# Shaping a nanobody against an N-acetyltransferase

The target is an N-acetyltransferase from Enterobacterales. The site spans helices, strands and loops, and mixes hydrophobic side chains with polar and acidic ones.

Target sequence: MKIVPYEPQHLLLIKPQPSQESLERTPERAAQLAQYESFTGLIGDRVVAIGGLVELNPIRAYLYLIVTDDIQHQWIQLYRVARRLIGLALNDYIRLETLSAFPEADRWLELIGFQFEGVMRRAGPDGCDAKMYSIVRVDDAVHTISQQ

Starting nanobody (VHH), 126 residues: QVQLVESGGGLVQPGGSLRLSCAASGSTSGINIRGWYRQAPGKQRELVAHIYSLGLTKYADSVKGRFTISRDNAKNTVYLQMNSLKPEDTAVYYCNEKRGRPDFGLGGGFEATDSWGQGTQVTVSS

A model of the two together, with the target as the first chain:
């Protein structure tokens, strides 16, 4: 899998995994994603992943990821990219968050360092529940006020 | 708020080289797209190069192989090395920082926050 800068046509070409088929893939949305720090994963000329970081406010960022079924053969490379993005984000943001709608995603999110926070009822595609996961940067001096 | 200051422009003969610098000050979080655009008289501003926080780069076809964008995070500075310059490269060069955020106030739109430098003139003539 080769990682390149995101281009709007990549969103129009990707065939997402079944759980993400309801994702809006209009020209307008494609142009919006180009305004984020977005990347595309390619196998040959085939788009297999689109992802990136979205700043929600000066201290919070959101990790988004759209994948195809082909990604299961590339999970080590996806892990490496995700870990680099997480490291980059936590230099500048206190909180990084993402949503999960599938049990397999839960384990993978935990492997890359996310912690489960709670269920967002009916917030997922097709009205399923979604799980909020986050990484919160630990700044030792402010949050550690006693030692016993 | 990011402030961008270009330097390194000037007059050069065809085939020559220049190195543009873009120093950033203010709020410069690590998640951004930095780049160079140019505008020749009577033409629209066009992309020259982007550099992403992950280190990925993108170039316009007209400059590919001749121009190189690079980044020094310690100095918060982006460079454009321009080699084999042609008269067609004559333009005002602007550096840019692009940040995308959700638009919380205007109907689910998306706010692109572009910061621009004031520009530096590059003139390629014999």

Every structure and outcome here comes from a prediction, and none from a measurement. Residues are numbered sequentially along each chain, not by an antibody scheme. Each variant is built on the incumbent, the best design so far, and compared with it.

## 1. L56H

Is the L56H variant predicted to outperform the starting design? No, it underperforms.

In CDR2, the binder's L56 rests against target V4 and P5. With histidine, no reliable binding arrangement emerges, so the new contacts are unknown. A polar ring probably suits this nonpolar patch less well than leucine.

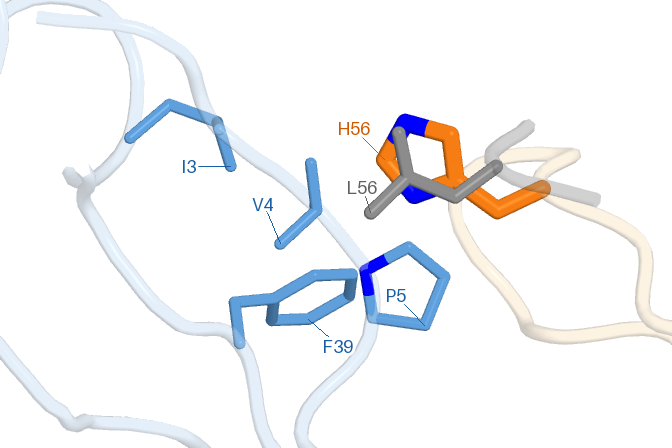
L56H beside target I3, V4, P5 and F39, with the old side chain gray, the new one orange and the target's residues blue. The close-ups each come from a single predicted structure, whose polar contacts are dashed; the text goes by what most predictions agree on, which may be fewer bonds.

## 2. K58D and K98S

Does the variant with K58D and K98S retain, exceed or fall short of the incumbent's predicted binding? It falls short.

The binder's K58, in CDR2, forms a salt bridge with target E7, while its K98, in CDR3, lies against target Q35. The variant cannot be placed with confidence. Aspartate would plausibly repel E7, and serine may be too short to reach Q35, but either substitution could be responsible.

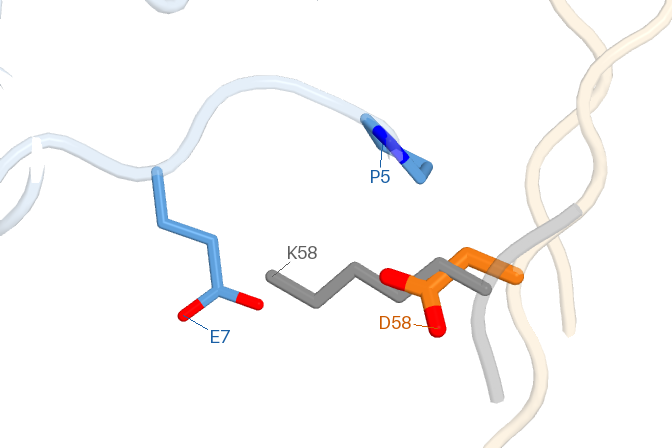
K58D with target P5 and E7.

## 3. Y52S and T57V

Do Y52S and T57V raise predicted binding? They don't; they lower it.

Both sit in CDR2, where Y52 leans on target P5 and E37, and T57 only grazes P5. How the variant docks is uncertain. Losing the broad aromatic ring seems the likelier cost, although the substitutions are not tested separately.

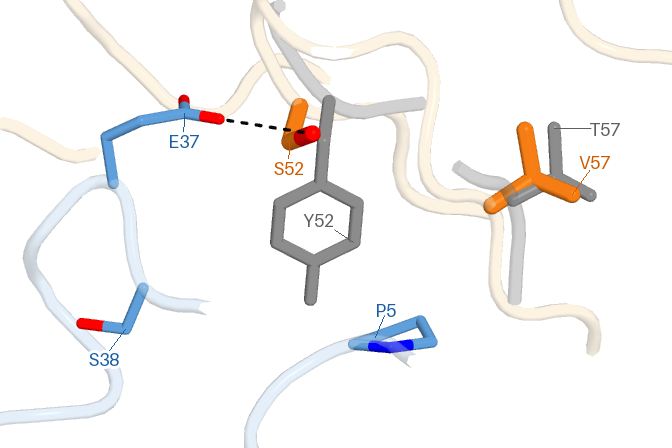
Y52S and T57V near target P5, E37 and S38.

## 4. L54Y

Would you agree that the L54Y variant is a better binder than the incumbent? The prediction disagrees: it binds worse.

The binder's L54, in CDR2, nestles against target R84 and L85, and its backbone hydrogen-bonds to target E37 and R84. Tyrosine yields no convincing complex, perhaps because its long, rigid ring cannot fit while those bonds hold.

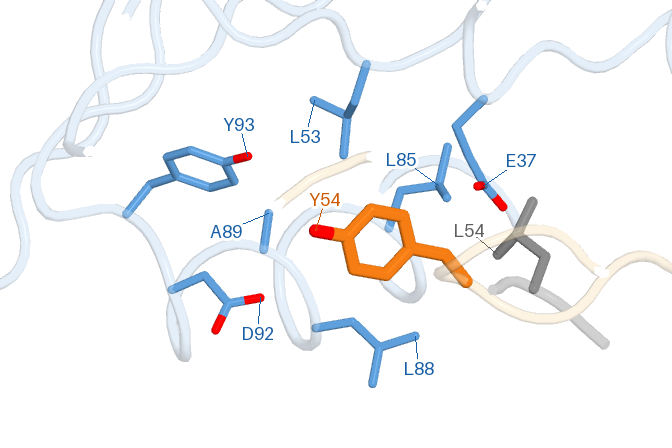
L54Y with target E37, L85, L88 and neighboring residues.

## 5. L54Y and T57M

Is it fair to expect L54Y paired with T57M to outperform the incumbent? No, the pair is predicted to underperform.

Methionine offers more reach than the binder's T57, which hardly meets target P5, yet the binding geometry is again unresolved. The simplest reading is that tyrosine still fits poorly beside target R84 and L85, and methionine does not compensate.

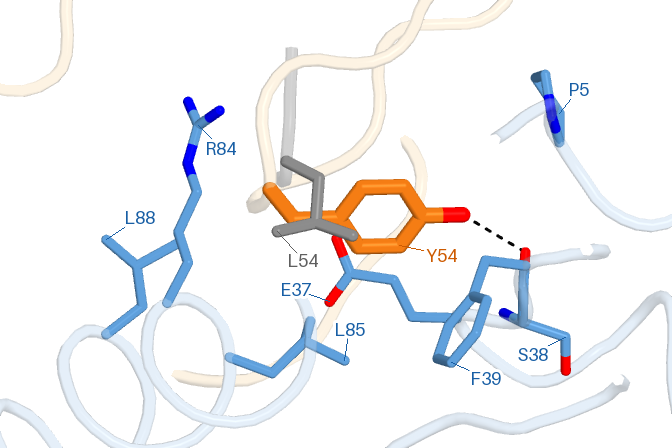
L54Y with target E37, R84, L85 and L88 among the residues drawn.

## 6. R101Y

Does the R101Y variant match, exceed or trail the incumbent's computed binding? It trails it.

In CDR3, R101 makes a salt bridge with target E55. Tyrosine has no positive charge to offer that acid, which may explain the decline, though there is no trustworthy structure of the variant to check.

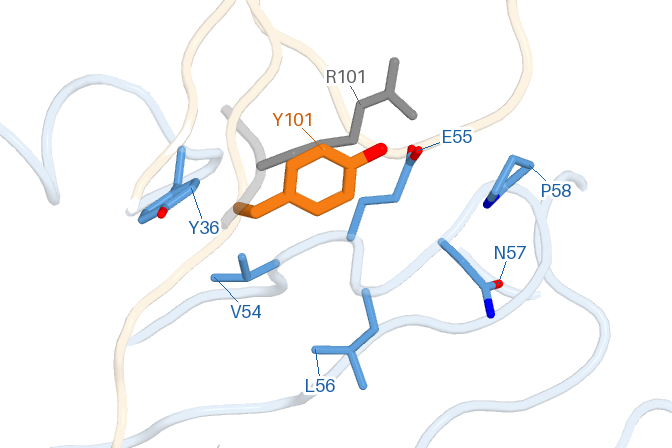
R101Y near target Y36, V54, E55 and L56.

## 7. I31V and L54I

Do I31V and L54I raise modelled binding? They don't; it stays about level.

In CDR1, I31 touches target E37, L53, L88 and Y93, whereas the smaller valine meets E37 and A89. The binder's I54 keeps leucine's backbone bonds and its packing against target R84 and L85. Both positions appear to tolerate a similar aliphatic side chain, but neither substitution is kept.

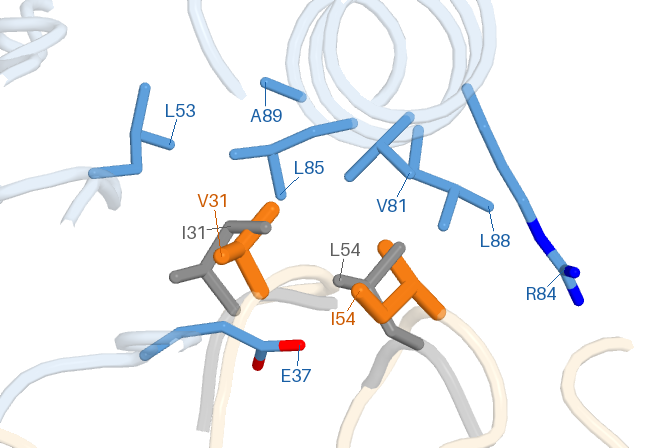
I31V and L54I among target E37, L53, R84, L85, L88 and A89.

## 8. N32S and K98R

Does the claim hold that N32S with K98R makes a better binder? It does: predicted binding improves, and this variant becomes the incumbent.

Binder position 32, in CDR1, only brushes target E37 before and after. In CDR3, arginine lies against target Q35 as lysine did. These contacts do not explain the gain or show which substitution supplies it.

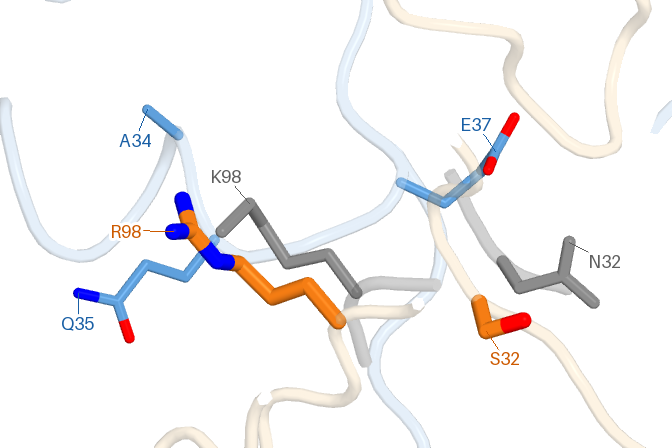
K98R and N32S with target A34, Q35 and E37.

## 9. Y52K and R99Y

Is the variant with Y52K and R99Y predicted to outperform the incumbent? No, it underperforms by a wide margin.

The binder gives up the ring that covers target P5 and E37, along with a CDR3 arginine that pairs with target E55 in the starting design. No dependable docking is found. Disturbing two parts of the interface at once could account for so large a drop.

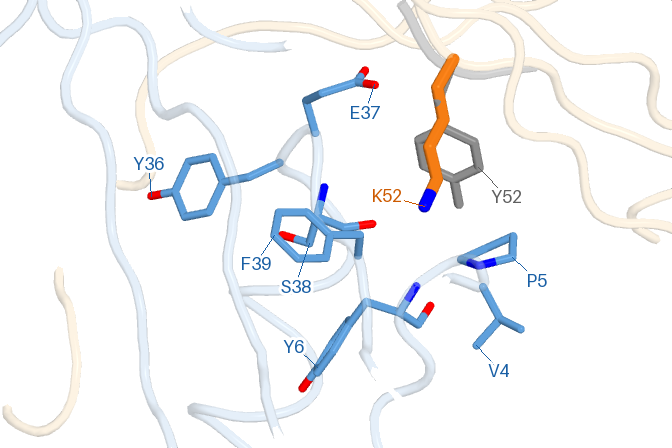
Y52K, laid onto the earlier design's pose, near target P5, E37 and S38.

## 10. A112T

Does the A112T variant retain, exceed or fall short of the incumbent's expected binding? It roughly retains it, so the incumbent stays.

Alanine and threonine at this CDR3 position both contact target Q35. Elsewhere, the binder's S53 gains a hydrogen bond to target E37 while its L54 backbone loses one, possibly an even trade.

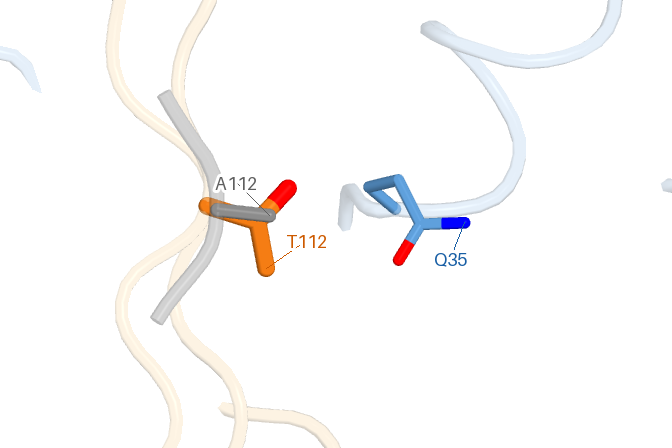
A112T beside target Q35.

## 11. P102F

Does P102F raise predicted binding? It does, and the substitution is carried forward.

The incumbent's P102, in CDR3, sits against target V54. Phenylalanine instead makes a backbone-to-backbone hydrogen bond with target E55, and the binder's F110 gains contact with target Q35. Proline lacks an amide hydrogen and restricts the chain, so the benefit may owe more to freeing the backbone than to adding a ring.

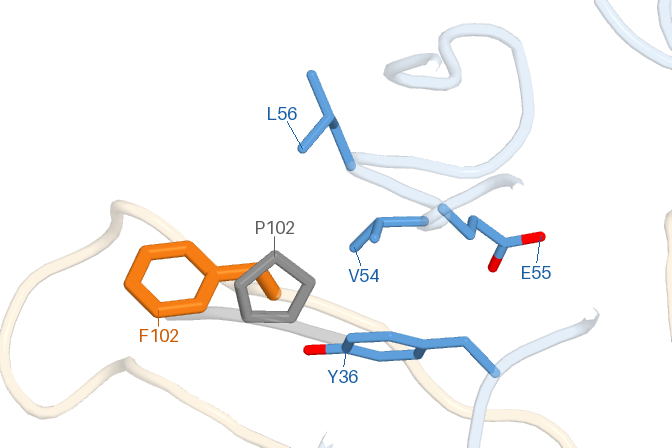
P102F with target Y36, V54, E55 and L56.

## 12. F110M

Would you agree that F110M makes a better binder? The prediction puts it about equal, and F110 stays.

This CDR3 phenylalanine lies across target Q32, Q35 and Y36. Methionine keeps Q32 and Y36 but exchanges Q35 for target R29, and the binder's G100 loses its backbone bond to Q35. The new contact may offset the losses.

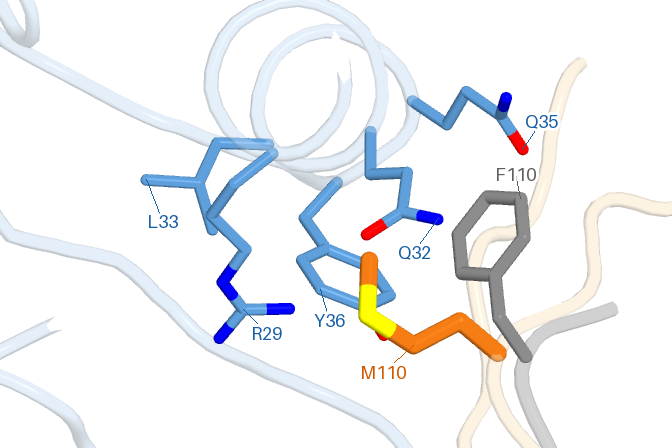
F110M among target R29, Q32, Q35 and Y36.

## 13. Y52Q and F102A

Does the variant with Y52Q and F102A outperform the incumbent in modelled binding? No, it underperforms.

The binder's Q52 still meets target E37 and adds a hydrogen bond to the backbone of target S38, but loses target P5. The binder's L56 also slips off target V4. Its A102 preserves the backbone bond to target E55, which points toward lost CDR2 packing as the cause, though removing the F102 ring may also matter.

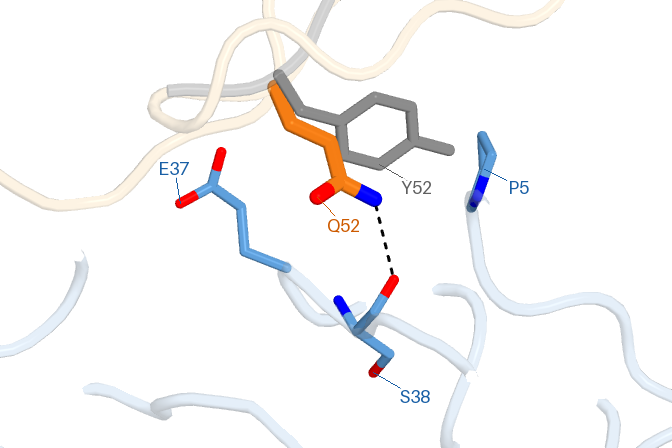
Y52Q beside target P5, E37 and S38.

## 14. S53Y

Does the S53Y variant match, exceed or trail the incumbent's predicted binding? It exceeds it and becomes the incumbent.

In CDR2, S53 contributes a backbone hydrogen bond to target E37. Tyrosine keeps it, packs against target E37, L85, L88 and A89, and hydrogen-bonds to target D92 and the backbone of L88 and A89. A ring tipped with a hydroxyl seems well matched to this partly nonpolar helix face. That apparently outweighs the costs: the binder's G30 loses its bond to D92, and its I31 leaves L88 and A89.

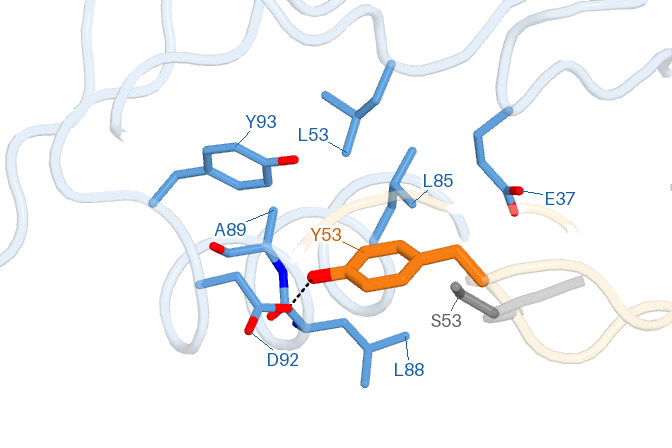
S53Y with target E37, L85, L88, A89 and D92.

## 15. F104M and A112S

Does the claim hold that F104M with A112S makes a better binder? Yes, computed binding improves, and both CDR3 substitutions are kept.

The binder's M104 touches target L56 as phenylalanine did. Its S112 stays against target Q35 and adds a hydrogen bond to it, which threonine did not make. That bond is a plausible contributor, but neither substitution is tested alone.

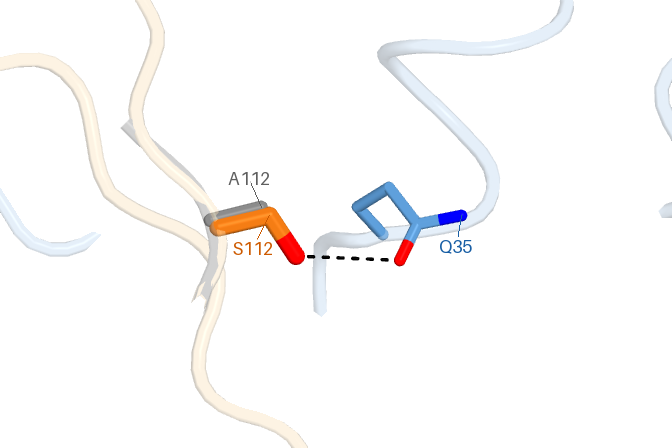
A112S beside target Q35.

## The resulting design

The best design carries N32S, S53Y, K98R, P102F, F104M and A112S. It is predicted to bind far better than the start, with a confidently modelled interface.

Final sequence: QVQLVESGGGLVQPGGSLRLSCAASGSTSGISIRGWYRQAPGKQRELVAHIYYLGLTKYADSVKGRFTISRDNAKNTVYLQMNSLKPEDTAVYYCNERRGRFDMGLGGGFESTDSWGQGTQVTVSS

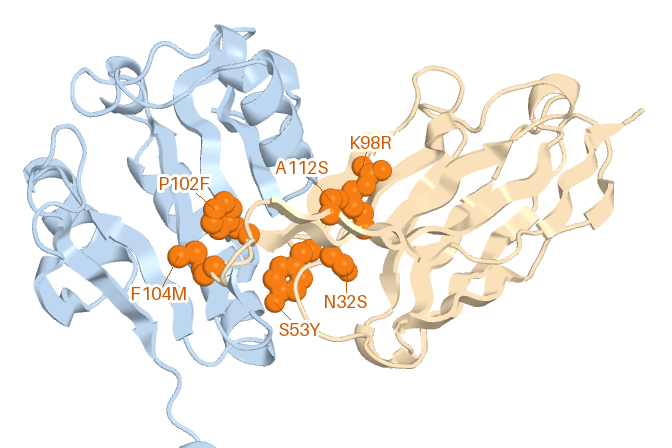
The whole final complex, with the target pale blue, the binder pale orange and side chains that differ from the start as orange spheres.

## What this target wants

In CDR2, the predictions favor Y52 over target P5 and E37, and Y53 against the target helix from L85 to D92. They favor aliphatic side chains at binder positions 54 and 56, facing target L85 and V4 respectively, and a positive charge at 58 opposite target E7. CDR1 adds an aliphatic residue at 31.

In CDR3, the favored design surrounds target Q35 with R98, the G100 backbone, a large hydrophobic residue at 110 and a small hydroxyl at 112. It meets target E55 with R101 and a non-proline backbone at 102, and target L56 with M104.

The predictions argue against tyrosine at binder position 54 or 101 and histidine at 56. Less certainly, since these substitutions come in pairs, they also discourage removing the Y52 ring, reversing the charge at 58, or giving up the basic side chains at 98 and 99.